# Antibody Fv designs against the bacterial acyl carrier protein AcpP

Target, AcpP (its residues carry no prefix): MSDTAERVKKIVIEHLGVDADKVTEQASFIDDLGADSLDTVELVMAFEEEFGVEIPDDAAETILTVGDAVKYIDKASA

Starting Fv (heavy chain H: and light chain L:, each numbered sequentially): VH: QVQLQQPGAELVKPGASVKLSCKASGYTFTRATMHWVKQRPGRGLEWIGRILPYNGITKYNEKFKSKATLTVDKPSSTAYMQLSSLTSEDSAVYYCARTLVGKGFRLDYWGQGTTVTVSS VL: QAVVTQESALTTSPGETVTLTCRSSTGAVGDGYTVNWVQEKPDHLFTGLIGGTSNRIPGVPARFSGSLIGNKAALTITGAQTEDEAIYFCALRSGGLLVFGGGTKLTVL

Predicted complex (target, then binder):
């Protein structure tokens, strides 16, 4: 697991209060991890802060799974 | 320094509404979530809900969905809670408290509370 | 709706270690909850102590620690001091909701 993936998972676990074994790259924030729309905005803001990247609203709309977040952050951190 | 400023007291009549304010300073208002909490004597604390000032999205405790309305005014860095159709059960101290986005879920700073007294 | 239960009162002495607990009616706290601990001192003075179950908020004395013990959340004060006399609330977050316990009155004699 990459450094980005580990840090994303830690944020998701702490924010949503979910079991670590449920936080897979394929896990959907809403459908699998029980996030509501407020949670997803807060998670995106937390990712921006942790990684020092910007995630504009239109990009944030494409971030539906844990893996989506990791891919975006890796690309934005290049 | 982080401060959440609330008025000390509100005296209101049954059936009326009241709008409570929480003025934030010392941090970026849009980068934290504001929570509202009710305290009655001997009853502990009840979470009412939260609002993200960034976009105004709210989440409510189901118990308070028809009682409380949370809003923000970004230019003044002020969060508001309106309580409607007041009864004696609404007499309480109401706090705002924040969680800073990106730092885990931490209720780190609290206002000193507004005491609402509902009496005829 | 979860019911969050705390000891109503505990008594300790300066220098002793005391542990406050927080449990949920719906199951083990360790799975699916994020735990906060807050302190209330006289005149409605609330301050945060612990967030994210074990993360001490900056400026909080190192004697305060948060953990999970069995099915419960715990706040441990290692070497209690007289100024630690206060009411301590836990709050459990799950599913976008937050539920407070009834609070524990800690007396330090």

All structures and binding effects here are computational predictions, with no experimental measurements behind them.

## Design 1

With H:Gly102→Pro + L:Asp31→Gln, computed binding went down. In CDR-H3, glycine had only grazed Ala46, whereas proline lay against Glu49. In CDR-L1, glutamine removed a like-charge pairing with Asp19 but kept little contact. Proline may have restricted a loop that needed glycine's flexibility.

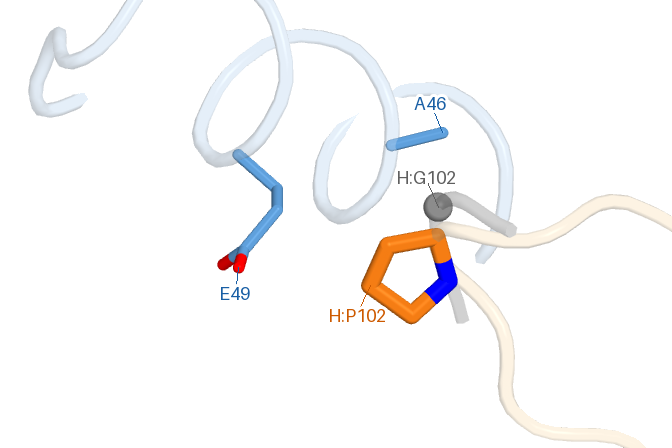
H:Gly102→Pro near Ala46 and Glu49, with the old side chain in gray, the new in orange and target residues in blue. The close-ups each come from a single predicted structure, whose polar contacts are dashed; the discussion ignores those that don't recur across predictions.

## Design 2

H:Tyr54→Asp + H:Lys103→Asp left predicted affinity essentially unchanged. Aspartate in CDR-H2 still touched Met45 but lost tyrosine's hydrogen bond to Asp57, suggesting that bond was dispensable. Position H:103 made no lasting contact with either charge. The starting Fv remained the running best.

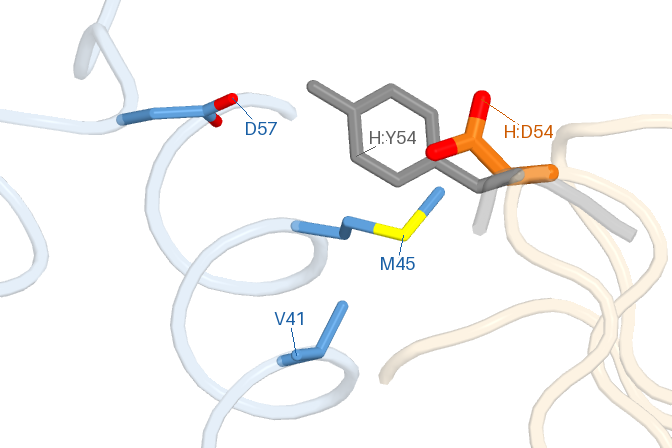
H:Tyr54→Asp with Val41, Met45 and Asp57.

## Design 3

H:Gly102→Phe + L:Tyr33→Arg ranked lower. Phenylalanine covered Ala46 and Glu49, while arginine gave up tyrosine's faint contact with Gly17. The added packing brought no net benefit, perhaps because a nonpolar ring beside Glu49 hindered the carboxylate's hydration.

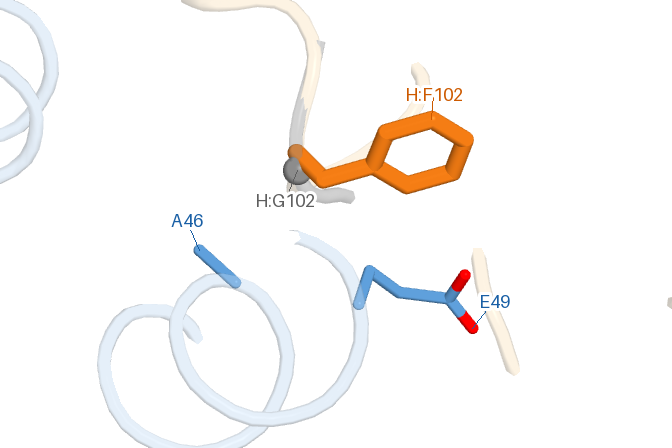
H:Gly102→Phe beside Ala46 and Glu49.

## Design 4

The modelled interaction got weaker with H:Thr30→Leu + L:Arg93→Phe. Position H:30 only brushed Met45, before and after. In CDR-L3, phenylalanine still rested on His15 but lost arginine's salt bridge to Asp39 and hydrogen bond to the His15 backbone. Those losses were the likelier cause, even though H:Lys59 picked up a bridge to Asp39.

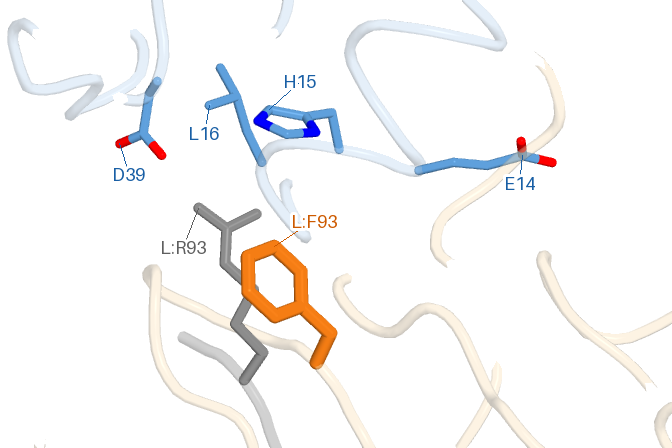
L:Arg93→Phe with His15, Leu16 and Asp39.

## Design 5

L:Thr34→Phe + L:Arg93→Lys ranked about level with the running best and was not kept. Phenylalanine traded threonine's hydrogen bond to the Glu14 backbone for packing on Gly17. Lysine lost the His15 contacts but preserved the Asp39 salt bridge, hinting that charge mattered most at L:93, although the two replacements could have offset each other.

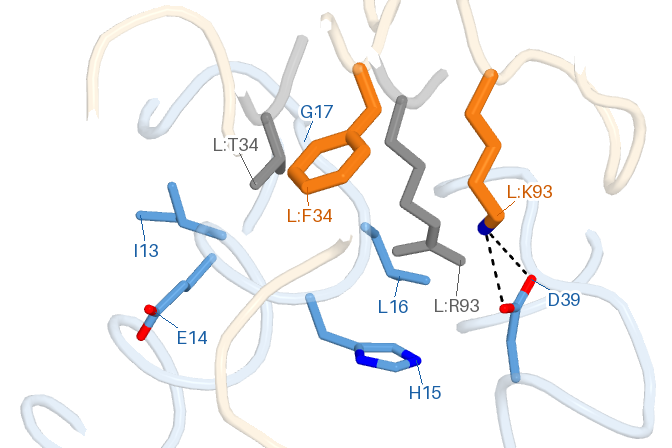
L:Arg93→Lys + L:Thr34→Phe with Glu14, His15, Gly17 and Asp39.

## Design 6

Computed binding held steady after H:Ile57→Thr + L:Asp31→Glu, and neither was retained. The smaller threonine still reached Leu38, though H:Leu52 lost its contact there. Glutamate made only marginal contact with Asp19. Both positions seemed tolerant.

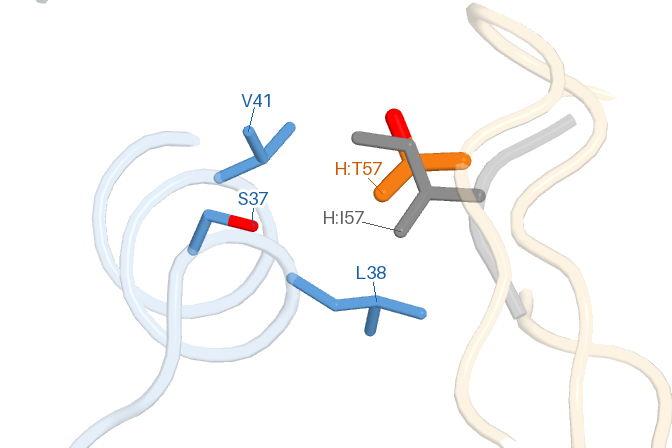
H:Ile57→Thr near Ser37, Leu38 and Val41.

## Design 7

Predicted affinity decreased sharply with H:Arg50→Phe + H:Leu52→Met. In CDR-H2, arginine had bridged Asp39 and Glu42 and leaned on Leu38, while leucine had covered Leu38, Val41 and Met45. The new complex could not be modelled reliably, so its contacts were unknown. Removing a positive charge between two carboxylates was a plausible cause.

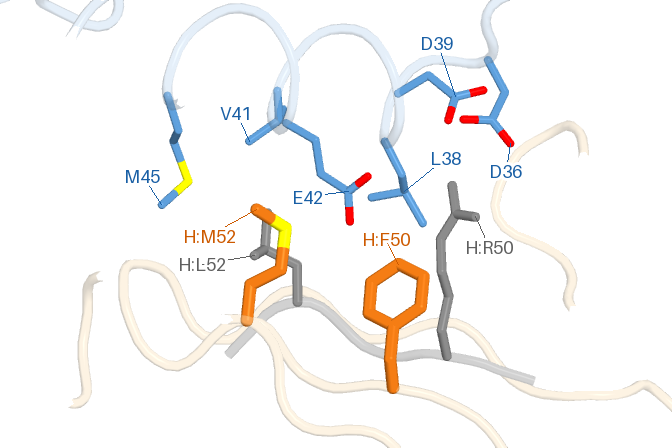
H:Leu52→Met + H:Arg50→Phe with Leu38, Asp39, Val41, Glu42 and Met45.

## Design 8

H:Asn55→Leu + L:Asp31→Thr made no real difference to the ranking. Leucine turned a glancing contact with Val41 into hydrophobic packing, and threonine removed the like charge near Asp19. Both looked chemically favorable, and the contacts did not explain the lack of gain. The running best stood.

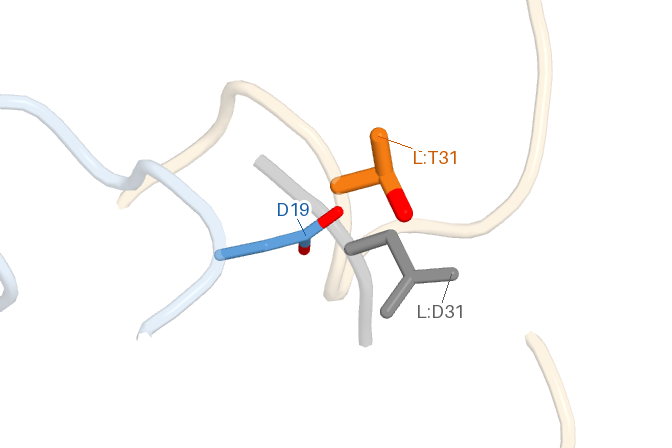
L:Asp31→Thr next to Asp19.

## Design 9

H:Arg50→Met + H:Tyr54→Phe was expected to hurt binding. Methionine kept the Leu38 contact but lost both salt bridges, and H:Thr33 lost its hydrogen bond to Glu42. Phenylalanine stayed on Met45 without bonding to Asp57. Since Design 2 had tolerated losing that bond, the missing arginine was the stronger suspect.

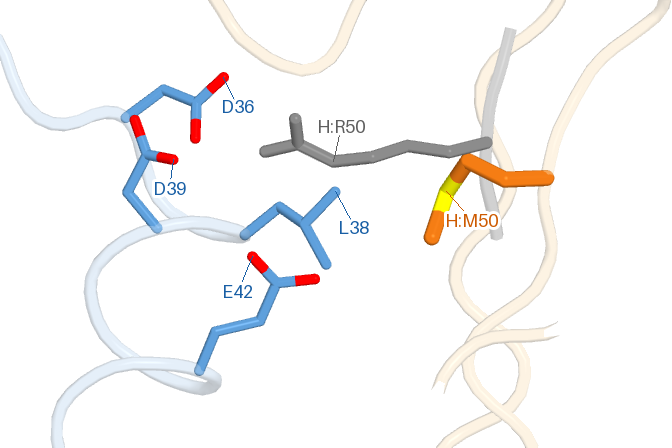
H:Arg50→Met among Asp36, Leu38, Asp39 and Glu42.

## Design 10

With L:Tyr33→His + L:Thr34→Leu, computed binding went up. Histidine made no stable contact, while leucine exchanged the Glu14 backbone hydrogen bond for packing on Gly17, where the lack of a side chain allows close approach. Elsewhere, H:Arg50 swapped its Glu42 bridge for one to Asp36, and H:Leu52 and H:Val101 settled against Glu42.

The gain may have come from this wider adjustment, since phenylalanine had also reached Gly17 in Design 5 without a net benefit. Both replacements entered the running best.

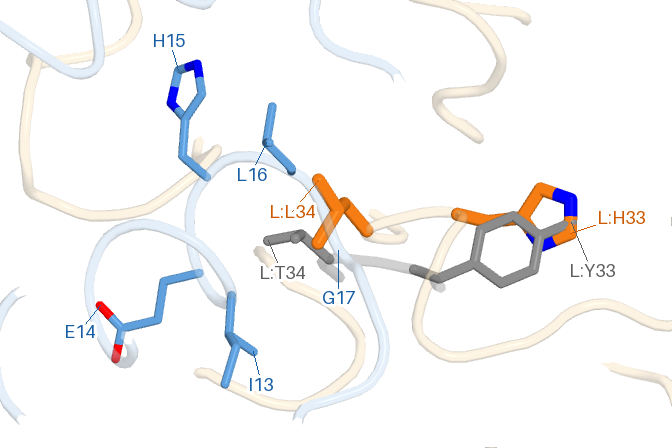
L:Thr34→Leu + L:Tyr33→His beside Glu14, His15, Leu16 and Gly17.

## Design 11

H:Val101→Ile + H:Lys103→His increased predicted affinity. Isoleucine touched the same helical residues as valine, Glu42, Met45 and Ala46, and its extra carbon may have filled the space better while preserving β-branching. Histidine grazed Glu49, where lysine had made no lasting contact. Their contributions could not be separated, and both were carried forward into the running best.

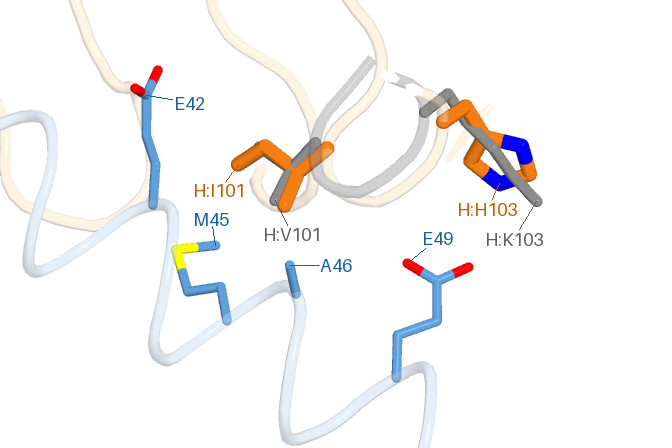
H:Val101→Ile + H:Lys103→His with Glu42, Met45, Ala46 and Glu49.

## Design 12

H:Tyr54→Gln + H:Ile101→Leu ranked below the running best. Glutamine kept Met45 but lost the Asp57 hydrogen bond. Leucine, the same size as isoleucine but branched farther out, no longer reached Ala46. Given the earlier tolerance at H:54, side-chain shape at H:101 seemed the more likely explanation.

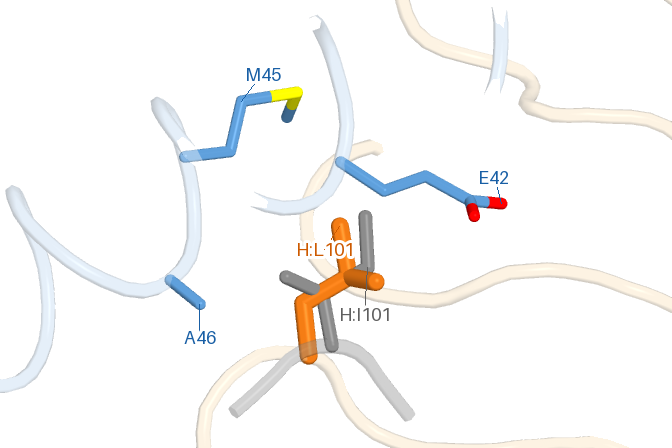
H:Ile101→Leu against Glu42, Met45 and Ala46.

## Design 13

After H:Arg50→Lys + H:Gly102→Thr, the modelled interaction got weaker. Lysine retained the charge and the Leu38 contact but made no salt bridge to Asp39, possibly lacking arginine's reach and broad hydrogen-bonding group. Threonine pressed on Glu49, as proline and phenylalanine had. Either replacement could have been responsible.

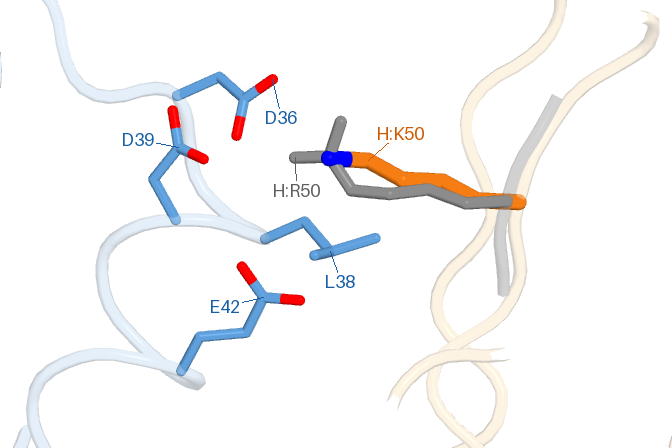
H:Arg50→Lys with Asp36, Leu38, Asp39 and Glu42.

## Design 14

Computed binding went down steeply with H:Ile101→Leu + L:Leu34→Lys. No trustworthy pose emerged, so what became of the packing on Glu42, Met45, Ala46 and Gly17 was unknown. The drop exceeded that of Design 12, which shared H:Leu101, suggesting that a charged side chain suited the Gly17 site poorly.

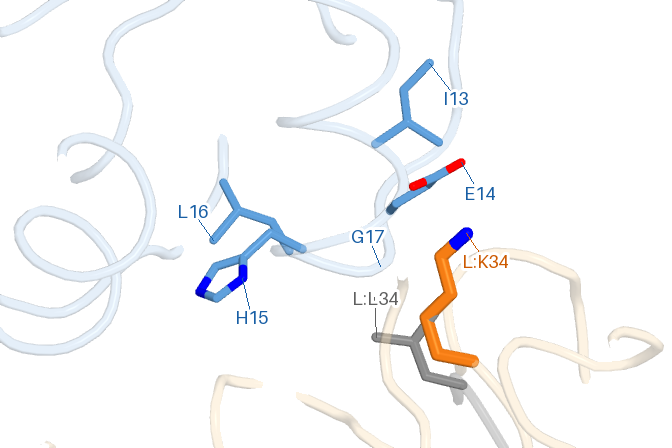
L:Leu34→Lys near Glu14, His15, Leu16 and Gly17.

## Design 15

H:Thr58→Leu + L:Arg93→Val decreased predicted affinity. Position H:58 remained at the fringe of Leu38. The short valine only skimmed His15, Leu16 and Gly17, losing the Asp39 salt bridge and the His15 backbone hydrogen bond. As in Design 4, new contacts elsewhere apparently could not compensate for an uncharged L:93.

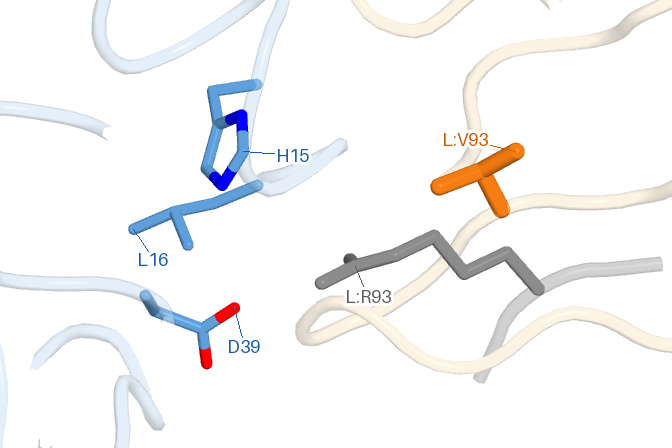
L:Arg93→Val with His15, Leu16 and Asp39.

## Design 16

H:Arg31→Leu + H:Tyr54→Arg ranked far lower. In CDR-H1, arginine had packed on Met45, hydrogen-bonded to its backbone and bridged Glu48; leucine hardly reached Met45. The new H:Arg54 touched Met45 and took over the Glu48 bridge, but lost the Asp57 bond. Supplying the charge from another loop did not appear to replace the several roles of H:Arg31.

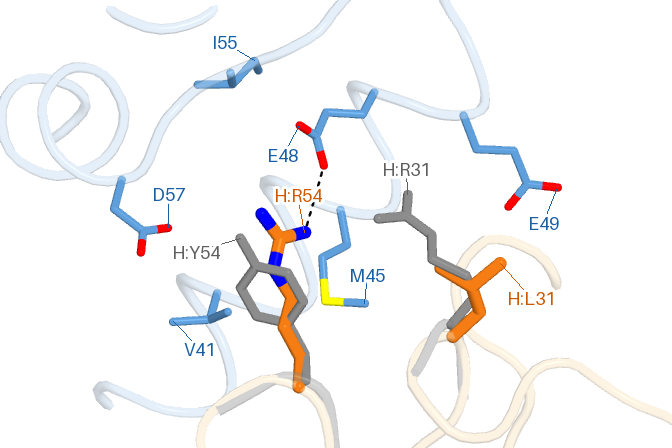
H:Tyr54→Arg + H:Arg31→Leu with Met45, Glu48 and Asp57.

## Design 17

The modelled interaction became much weaker with H:Thr58→Tyr + H:Ile101→Tyr. Position H:58 again made little contact with Leu38. H:Tyr101 touched the same three residues as isoleucine, but H:Arg31 lost its hydrogen bond to the Met45 backbone. The ring may have been too bulky, disturbing the neighboring fit.

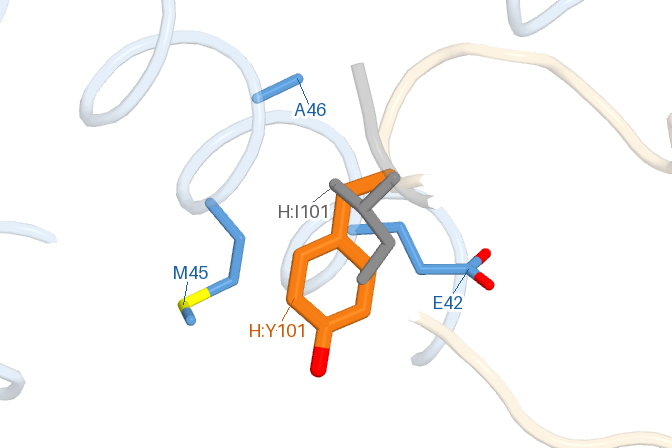
H:Ile101→Tyr against Glu42, Met45 and Ala46.

## Design 18

H:Thr33→Ser + H:Leu52→Phe was expected to hurt binding. Serine preserved the hydrogen bond to Glu42, and phenylalanine kept leucine's contacts with Leu38, Val41, Glu42 and Met45. However, H:Arg31 lost both its Met45 backbone bond and its Glu48 bridge, perhaps displaced by the larger ring.

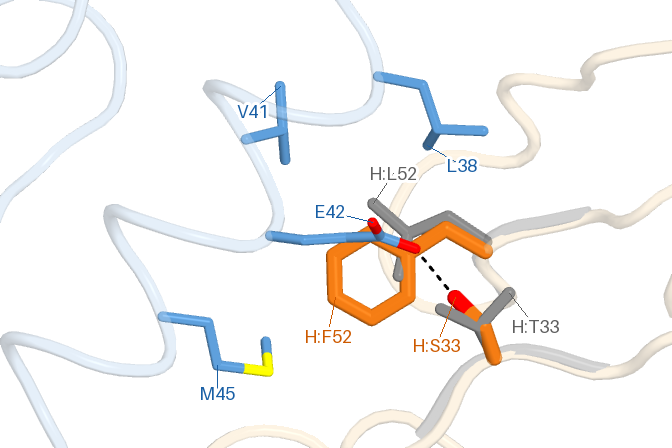
H:Leu52→Phe + H:Thr33→Ser with Leu38, Val41, Glu42 and Met45.

## The best design

Design 11 was best overall, carrying L:Tyr33→His + L:Thr34→Leu + H:Val101→Ile + H:Lys103→His. Its predicted affinity was far above that of the starting Fv, and its interface was modelled with moderate confidence.

Final sequences: VH: QVQLQQPGAELVKPGASVKLSCKASGYTFTRATMHWVKQRPGRGLEWIGRILPYNGITKYNEKFKSKATLTVDKPSSTAYMQLSSLTSEDSAVYYCARTLIGHGFRLDYWGQGTTVTVSS VL: QAVVTQESALTTSPGETVTLTCRSSTGAVGDGHLVNWVQEKPDHLFTGLIGGTSNRIPGVPARFSGSLIGNKAALTITGAQTEDEAIYFCALRSGGLLVFGGGTKLTVL

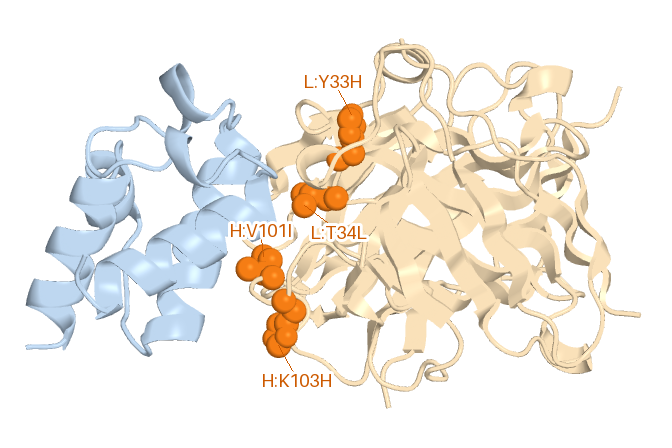
The final complex, with AcpP in pale blue, the Fv in pale orange and side chains that differ from the start as orange spheres.

## What AcpP wants from a binder

The predictions favored positive charges placed precisely around a hydrophobic patch on an acidic helix. H:Arg50 and L:Arg93 paired with Asp39, H:Arg31 with Glu48, and H:Lys59 with Asp36, while the H:Thr33 hydroxyl bonded to Glu42. Lysine appeared tolerable at L:93 but not at H:50.

The nonpolar surface of Leu38, Val41, Met45 and Ala46 favored moderately sized aliphatic side chains, namely leucine at H:52 and isoleucine at H:101, with leucine at L:34 covering Gly17. Positions H:57 and L:31 seemed permissive, and H:54 accepted aspartate.

The models argued against neutralizing the three arginines, putting aromatic rings at H:52 or H:101, placing leucine at H:101 or lysine at L:34, and replacing H:Gly102. Because every design paired two replacements, these preferences remained inferences, firmest where several designs agreed.